# Design review: a nanobody against a bacterial toxin

The target was a bacterial toxin, possibly a single domain of a larger protein.

Target sequence: MYLAIKFSKSAFKHGITEADIRMAFDNVLYDERLDDSDGEEYINARFLLIGFDRNANLLEILYNIIDENTIKVFHAMKCRNIYLPRIKYKEN

Starting nanobody (VHH), numbered sequentially along the chain: QVQLVESGGGLVQPGGSLRLSCAASGFTFSKYNMNWYRQVPGQGLEWVTSILYNGAEGYADSVKGRFTVSRDNPKSTVSLQMNSLKPEDTGVYYCMASYPRRRRGFHWGQGTQVTVSS

This is the structural model for those sequences.
């Protein structure tokens, strides 16, 4: 089943193209639900994806799950160092 | 059992060169993206470079033109050639293997120390 990806205008604020964002979803390094840990249902829960663009640059991507088949990306840029420790945290 | 073992670190003067190597075992190496990270004193973890399963190479801006990543799938190794080293390159360098899908299968090595000091 193919996941539909929609984009808000803010997803492109930092100059990352739609093609590079789609590539990052195919080359995921890490993804994580960012909101609280209570296990409650969330209409606008935020998810972090770190993945590679077409040139192997690391991207940080934030998205919401809209329904069972659709997400909406609202942030994309070259990955900032503040998210890199999350990758190491999963090992330890 | 999965293993990643880095080697080649050491003490070098500014402007010098080092070549790091990472030997992998216990997984299908050719299907994984291979990554180099460094733990920099006072700045935490920093991505350095990656070489994807399809051969695409990516570099942090701070190392472009000085560092070159390569992989040898038959030997299950990834290498990092570091030239024109600077004191800010000092840190513990980690090899990391990541699977490209959202299954989040990745493995870290133990690290190798690189010290650039005059």
């Amino acid at each position: 089943m193919y996941l539909a990806i929609k984009f808000s205008k803010s997803a492109f604020k930092h100059g990352i193209t739609e093609a590079d964002i789609r590539m990052a979803f195919d080359n995921v390094l890490y993804d994580e639900r960012l909101d609280d840990s209570d296990g409650e249902e969330y209409i606008n829960a935020r998810f972090l994806l770190i993945g590679f663009d077409r040139n192997a640059n690391l991207l940080e991507i934030l998205y919401n799950i809209i329904d069972e088949n659709t997400i909406k990306v609202f942030h994309a840029m070259k990955c900032r160092n503040i998210y890199l420790p999350r990758i190491k945290y999963k090992e330890n | 059992q999965v293993q990643l073992v880095e080697s080649g670190g050491g003490l070098v003067q500014p402007g010098g060169s080092l070549r790091l190597s990472c030997a992998a075992s216990g997984f299908t190496f050719s299907k994984y993206n291979m990554n180099w990270y460094r733990q920099v004193p006072g700045q935490g973890l920093e991505w350095v470079t990656s070489i994807l399963y399809n051969g695409a190479e990516g570099y942090a801006d701070s190392v472009k033109g000085r560092f070159t990543v390569s992989r040898d799938n038959p030997k299950s190794t990834v290498s990092l050639q570091m030239n024109s080293l600077k004191p800010e390159d000092t840190g513990v360098y980690y090899c990391m293997a990541s699977y490209p899908r959202r299954r989040r299968g990745f493995h870290w090595g133990q690290g190798t120390q690189v010290t650039v000091s005059s």

The site spanned a target strand around Val28 and Leu29, a patch formed by Phe52, Ala56 and Leu58, and a helical stretch including Leu84, Ile87 and Lys88. In the starting design, the binder's CDR3 lay against the strand, CDR2 covered Phe52, and framework residues met the helix.

All structures and binding outcomes here were computed, and none was measured. Each variant was made from, and compared with, the best design up to that point, called the reference.

## 1. Tyr99 to Asp

Changing the binder's Tyr99 to Asp, in CDR3, was predicted to be advantageous, and this variant became the reference. Both side chains only grazed target Val28, so the benefit was probably indirect. Binder Arg103 gained a salt bridge to target Asp31, Arg104 a backbone hydrogen bond to target Leu29, and framework Gln39 a hydrogen bond to target Tyr89, while binder Trp47 lost contact with target Leu84. A small acidic residue may have helped the arginine-rich loop settle along the strand.

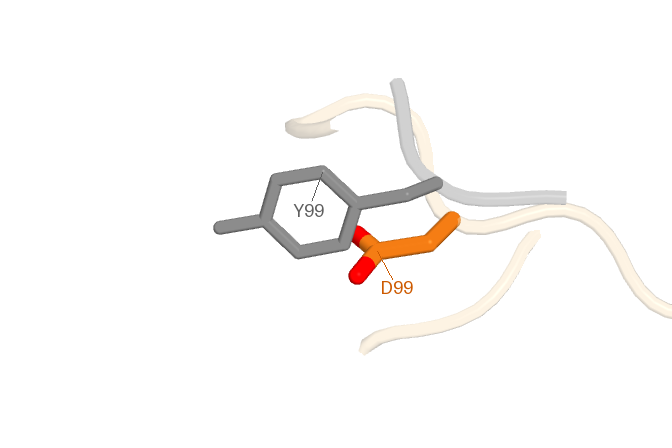
Tyr99 to Asp, with the old side chain gray and the new one orange; target residues, blue in the close-ups, are too distant to appear here. Each close-up shows one of several predicted models, with close polar atoms joined by dashes; some don't hold up in repeat predictions, and the text doesn't count them.

## 2. Arg104 to Tyr

With Arg104 to Tyr in CDR3, predicted binding was weaker, and the reference stood. The arginine had rested against target Tyr30 and hydrogen-bonded to the backbones of Leu29 and Asp31. Tyrosine kept the Tyr30 and Asp31 interactions but lost the Leu29 bond. It also removed a positive charge near the acidic Asp31 and Glu32, which may have contributed.

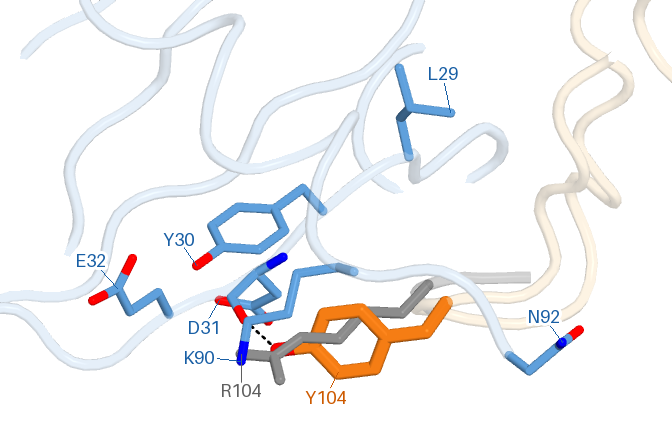
Arg104 to Tyr, with the target's Leu29, Tyr30, Asp31 and Glu32.

## 3. Gly58 to Leu

Gly58 to Leu, in CDR2, was predicted to be severely damaging and was dropped. The glycine had lightly brushed target Asn55 and Ala56. The leucine variant could not be placed reliably on the target, leaving no new contacts to interpret. This position may need glycine's small size or backbone freedom.

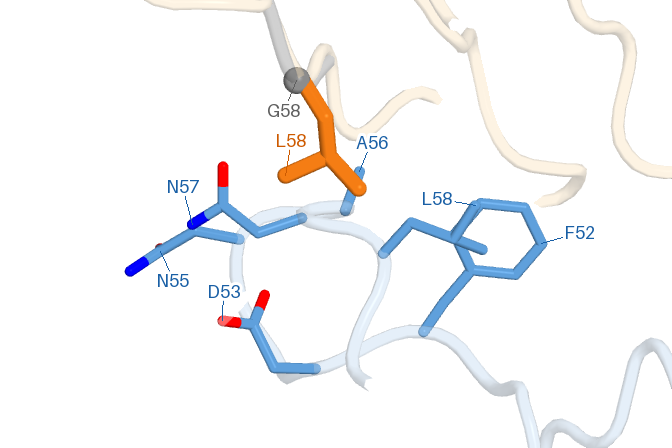
Gly58 to Leu, laid onto the reference pose, near target Phe52, Asn55, Ala56 and Asn57.

## 4. Arg104 to Glu and Phe106 to Ile

The paired CDR3 edits Arg104 to Glu and Phe106 to Ile came out far behind in the prediction, so neither was kept. Glu104 formed a salt bridge with target Lys90 but gave up the arginine's contacts with Leu29, Tyr30 and Asp31. Phe106 had lain against target Leu29, Tyr30 and Ile87, whereas isoleucine reached only Leu29. Binder Gln39 also lost its bond to target Tyr89. The new salt bridge apparently could not offset these losses, though the blame could not be divided between the edits.

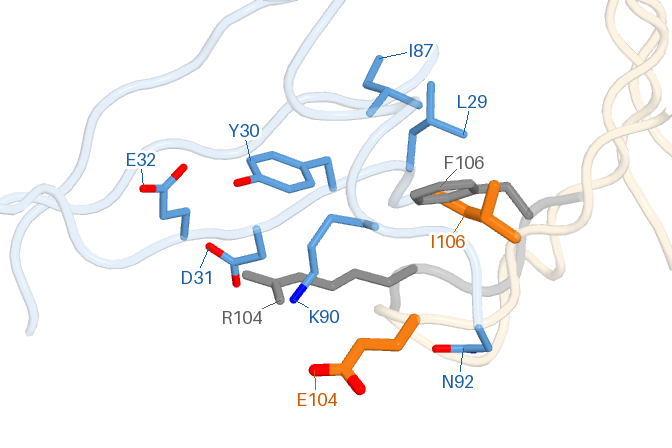
Arg104 to Glu and Phe106 to Ile, with target Leu29, Tyr30, Asp31, Ile87 and Lys90.

## 5. Arg102 to Met

Arg102 to Met, also in CDR3, was predicted to be tolerated, but offered no gain and was not carried forward. Either residue made only glancing contact with target Val28, so the charge here seemed dispensable. The backbone bond from binder Arg104 to target Leu29 disappeared without evident cost, suggesting that its loss alone did not explain variant 2.

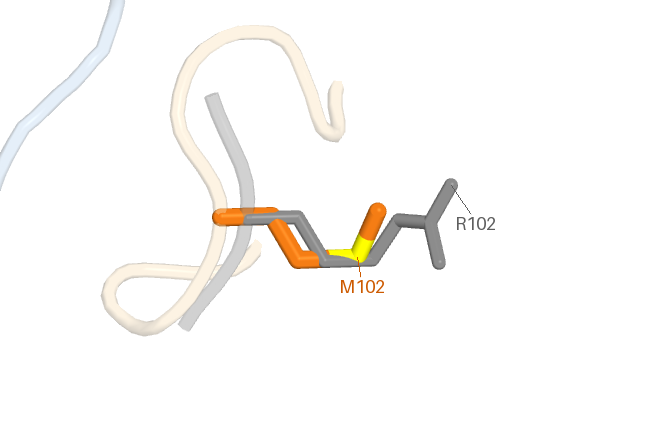
Arg102 to Met, with no target residue near enough to be drawn.

## 6. Arg104 to Met

The prediction put Arg104 to Met behind the reference, and arginine stayed. Methionine preserved the contact with target Tyr30 but lost the hydrogen bonds to Leu29 and Asp31, and binder Gln39 no longer bonded to target Tyr89. A long, flexible side chain seemed insufficient without arginine's charged, hydrogen-bonding tip.

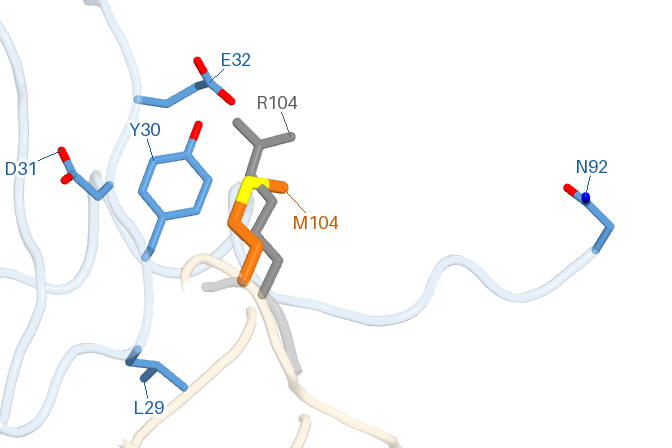
Arg104 to Met, beside target Leu29, Tyr30, Asp31 and Glu32.

## 7. Gly58 to Asn and Tyr59 to Phe

Predicted binding was much weaker with Gly58 to Asn and Tyr59 to Phe together in CDR2, and both were discarded. Asn58 made more contact than glycine had, lying against target Ala56 and hydrogen-bonding to its backbone and to Asn57. Phe59 lost the tyrosine's faint contact with Asn57. Farther away, binder Gln39 and Trp108 lost their bonds to target Tyr89 and the Ile87 backbone. Local gains may have come at the price of shifting the framework. This fitted a preference for glycine at 58, although neither edit was isolated.

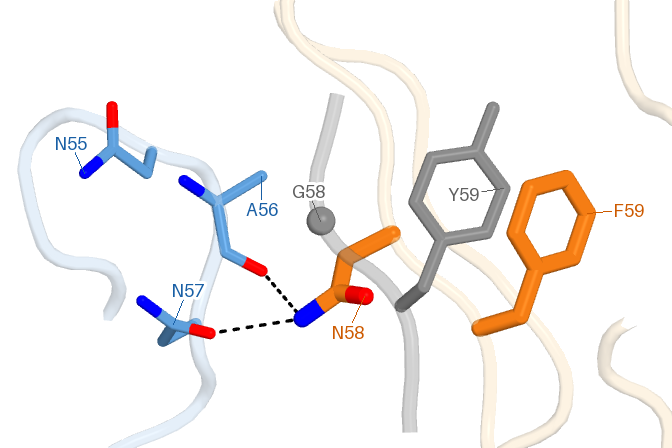
Gly58 to Asn and Tyr59 to Phe, with target Asn55, Ala56 and Asn57.

## 8. Arg104 to Leu

Arg104 to Leu was predicted to be harmful, leaving the reference unchanged. Of the arginine's contacts, leucine retained only target Tyr30. Binder Phe106 also came away from target Leu29, and the framework bonds from Gln39 and Trp108 to the helix were lost. As with tyrosine and methionine, covering Tyr30 did not appear to substitute for a positive charge beside this acidic stretch.

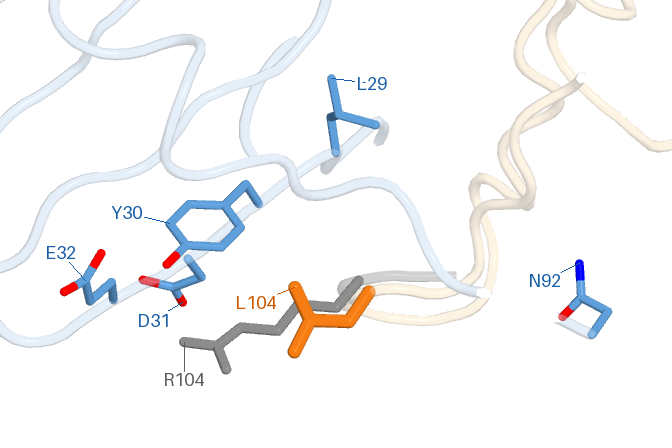
Arg104 to Leu, beside target Leu29, Tyr30, Asp31 and Glu32.

## 9. Phe106 to Tyr

Phe106 to Tyr, in CDR3, came out ahead in the prediction and became the reference. The ring still lay against target Leu29, Tyr30 and Ile87, bridging strand and helix. Tyrosine added hydrogen bonds to the Ile87 backbone and to Asn92. Its hydroxyl probably satisfied polar groups at the rim of this hydrophobic patch without sacrificing any packing.

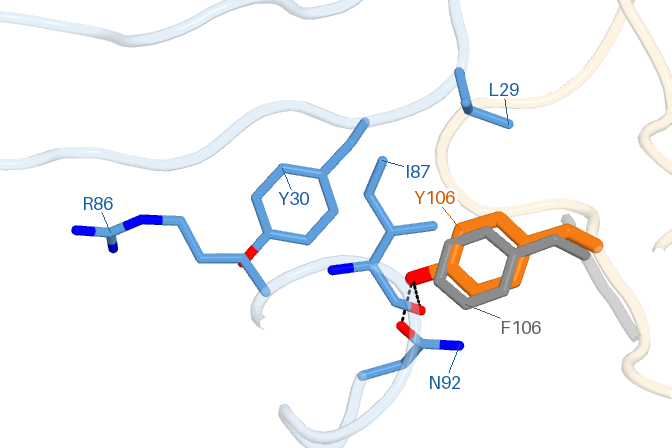
Phe106 to Tyr, among target Leu29, Tyr30, Ile87 and Asn92.

## 10. Ser50 to Asp

Ser50 to Asp, in CDR2, was predicted to be highly damaging and was rejected. The serine had sat against target Phe52, and the variant yielded no dependable binding geometry. A plausible cause was the cost of burying a carboxylate against an aromatic ring, away from water.

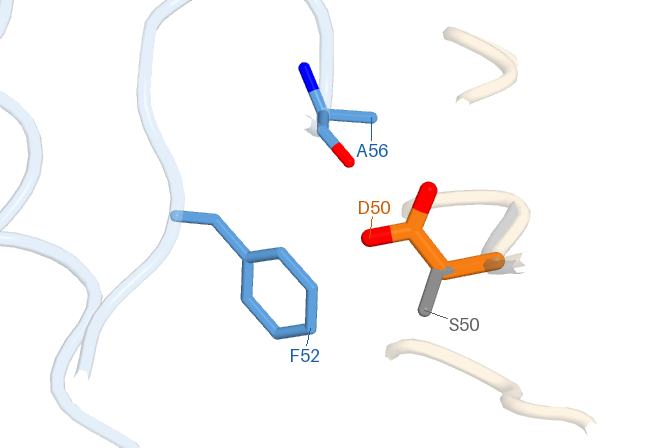
Ser50 to Asp, overlaid on the reference pose, with target Phe52 and Ala56.

## 11. Tyr106 to Leu

Predicted binding weakened with Tyr106 to Leu, so tyrosine was retained. Leucine only skimmed target Leu29, Ile87 and Asn92 and made none of the tyrosine's hydrogen bonds. Binder Arg104 also lost contact with target Tyr30, and Trp108 its bond to the Ile87 backbone. Leucine was probably too short to fill the space between strand and helix.

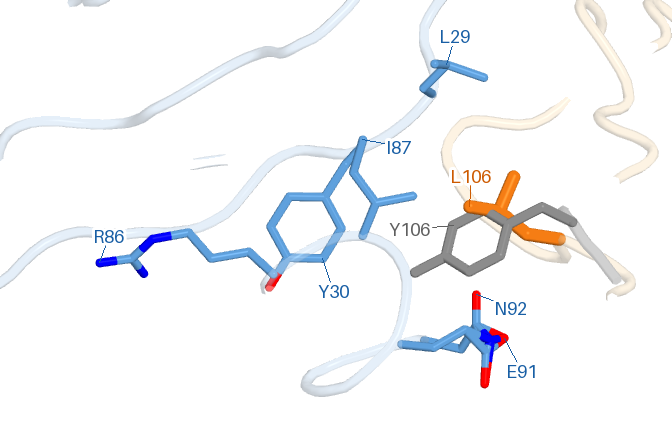
Tyr106 to Leu, with target Leu29, Tyr30, Ile87 and Asn92.

## 12. Tyr106 to Val

Tyr106 to Val fell behind in the prediction and was set aside. Valine contacted target Ile87 and Glu91, but lost Leu29, Tyr30 and the hydrogen bonds. Other binder-to-target links went too: Gln39 to Tyr89, Tyr94 to Lys88, and a salt bridge from Arg104 to Asp31. The ring at 106 seemed to support contacts well beyond its own.

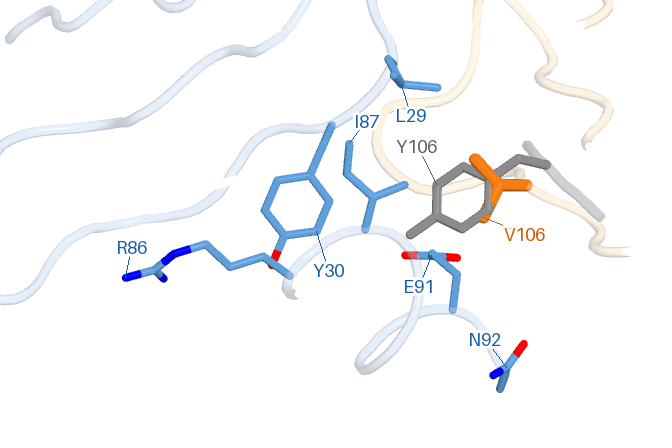
Tyr106 to Val, with target Leu29, Tyr30, Ile87, Glu91 and Asn92.

## 13. Tyr106 to Gln

For Tyr106 to Gln, predicted binding was far weaker, and the reference held. Glutamine touched target Ile87 and hydrogen-bonded to the Leu29 backbone, but lost the packing against Leu29 and Tyr30 and the original hydrogen bonds. A flexible polar side chain was probably a poor match for this largely hydrophobic patch, even with a bonding partner available.

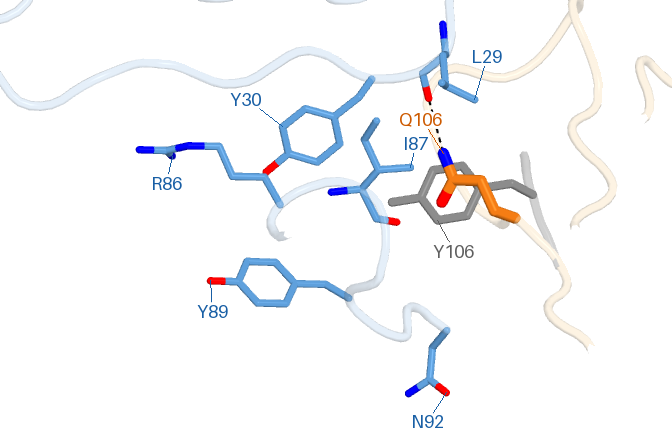
Tyr106 to Gln, with target Leu29, Tyr30, Ile87 and Asn92.

## 14. Asn35 to Ser and Arg103 to Leu

Together, Asn35 to Ser in CDR1 and Arg103 to Leu in CDR3 were predicted to be helpful, and both entered the reference. Position 35 remained at the fringe of target Phe52. Leu103 gave up the salt bridge to target Asp31, kept the contacts with Val28 and Asp31, and added Tyr30. Binder Asn33, Tyr37 and Trp47 gained contacts with target Phe52, Leu58 and Asn57, respectively. Better hydrophobic cover of the strand or closer seating near Phe52 could explain the gain, but neither edit was tested alone.

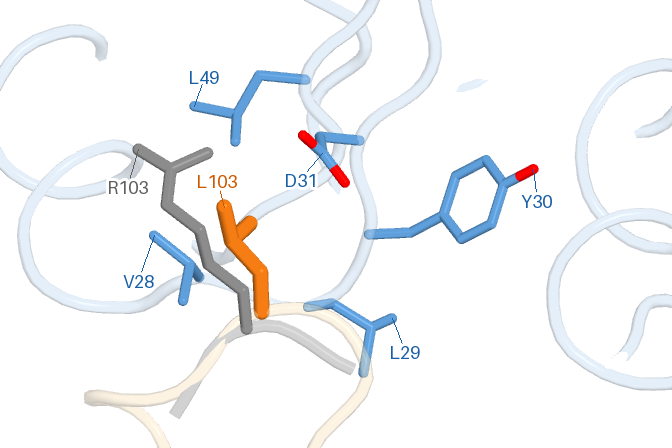
Arg103 to Leu, against target Val28, Leu29, Tyr30 and Asp31.

## 15. Tyr59 to Arg

Tyr59 to Arg, in CDR2, came out about level in the prediction and was not adopted. Both residues made only marginal contact with target Asn57. Tolerance of so different a side chain hinted that position 58 had been the greater problem in variant 7.

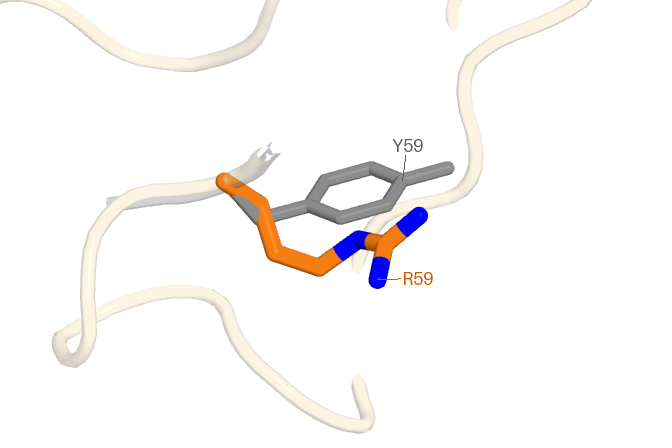
Tyr59 to Arg, with no target residue within drawing range.

## 16. Tyr106 to Trp

Tyr106 to Trp was predicted to be damaging, so tyrosine remained. Tryptophan kept the contacts with target Leu29, Tyr30 and Ile87 and the Ile87 backbone bond, but lost the bond to Asn92. Binder Tyr37 also moved from target Leu58 to Ile87. Like phenylalanine, tryptophan supplied a ring but missed Asn92, which suggested that tyrosine's hydroxyl mattered.

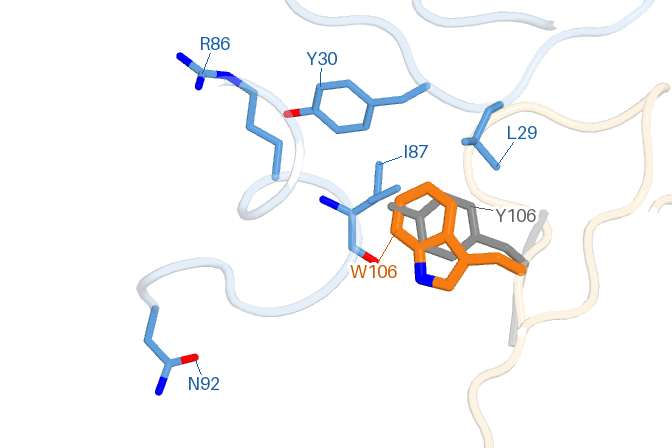
Tyr106 to Trp, with target Leu29, Tyr30, Ile87 and Asn92.

## 17. Asn33 to Lys

The CDR1 edit Asn33 to Lys was predicted to be very harmful and was not kept. Asparagine had hydrogen-bonded to target Asn27 while resting against Phe52. With lysine, the model found no trustworthy arrangement of the complex. A long, charged side chain may not have fitted where a compact amide served both neighbors.

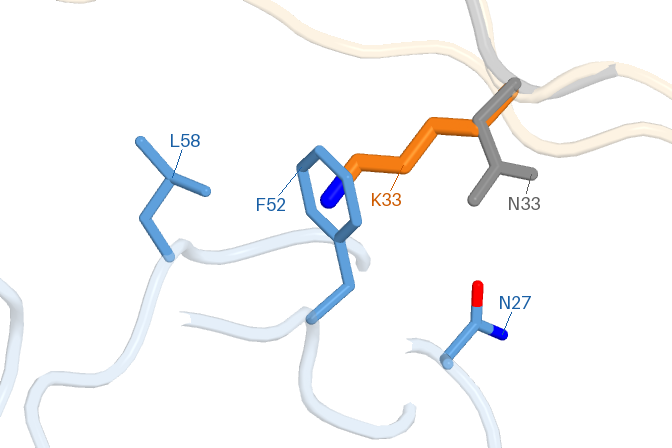
Asn33 to Lys, placed on the reference pose, with target Asn27, Phe52 and Leu58.

## 18. Arg101 to Phe

Arg101 to Phe, in CDR3, was predicted to be harmless but no better, so the reference stayed. Arginine had grazed target Val28, and phenylalanine only grazed Val28 and Asp26. Like its neighbor 102, this position seemed too peripheral for its chemistry to matter much.

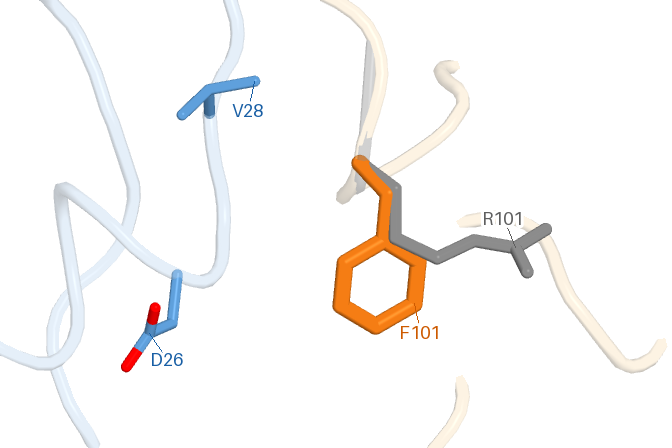
Arg101 to Phe, near target Asp26 and Val28.

## The final design and what the target wants

The best design was variant 14, carrying Asn35 to Ser, Tyr99 to Asp, Arg103 to Leu and Phe106 to Tyr. Its predicted binding was far stronger than that of the start, and its interface was modelled with confidence.

Final sequence: QVQLVESGGGLVQPGGSLRLSCAASGFTFSKYNMSWYRQVPGQGLEWVTSILYNGAEGYADSVKGRFTVSRDNPKSTVSLQMNSLKPEDTGVYYCMASDPRRLRGYHWGQGTQVTVSS

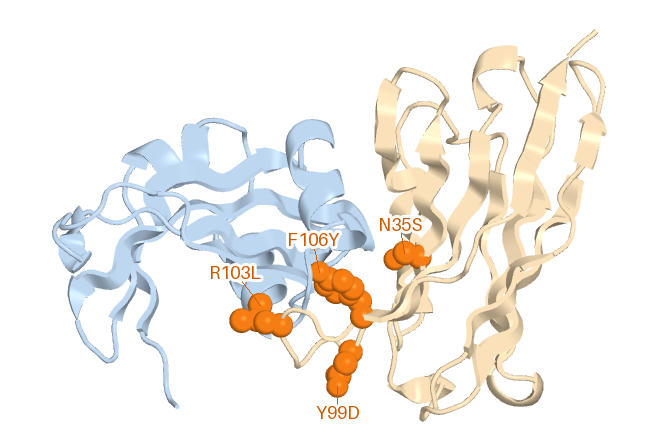
The whole final complex, with the target pale blue, the binder pale orange and the side chains that differ from the start as orange spheres.

The predictions favored a CDR3 laid along the target strand from Val28 to Asp31, with backbone hydrogen bonds from binder Pro100 and Arg104. Position 106 did best as tyrosine, combining a ring between strand and helix with a hydroxyl for the polar rim. Position 104 did best as arginine, which met target Tyr30 and formed a salt bridge with Asp31 in the final model. Asp99 helped, probably indirectly, and Leu103 and Ser35 were supported only as a pair.

Around target Phe52 and Ala56, the predictions favored small, neutral binder residues: Asn33, Ser50 and Gly58. The framework completed the interface, with binder Tyr37, Leu45, Trp47, Tyr94 and Trp108 covering target Leu58 and the helix, and Gln39 bonding to Tyr89. These framework positions were never varied, while 59, 101 and 102 each tolerated a substitution without gain.

The predictions argued against charge at 33 or 50, bulk at 58, and replacing Arg104 or Tyr106, even when the replacement offered a new hydrogen bond or salt bridge.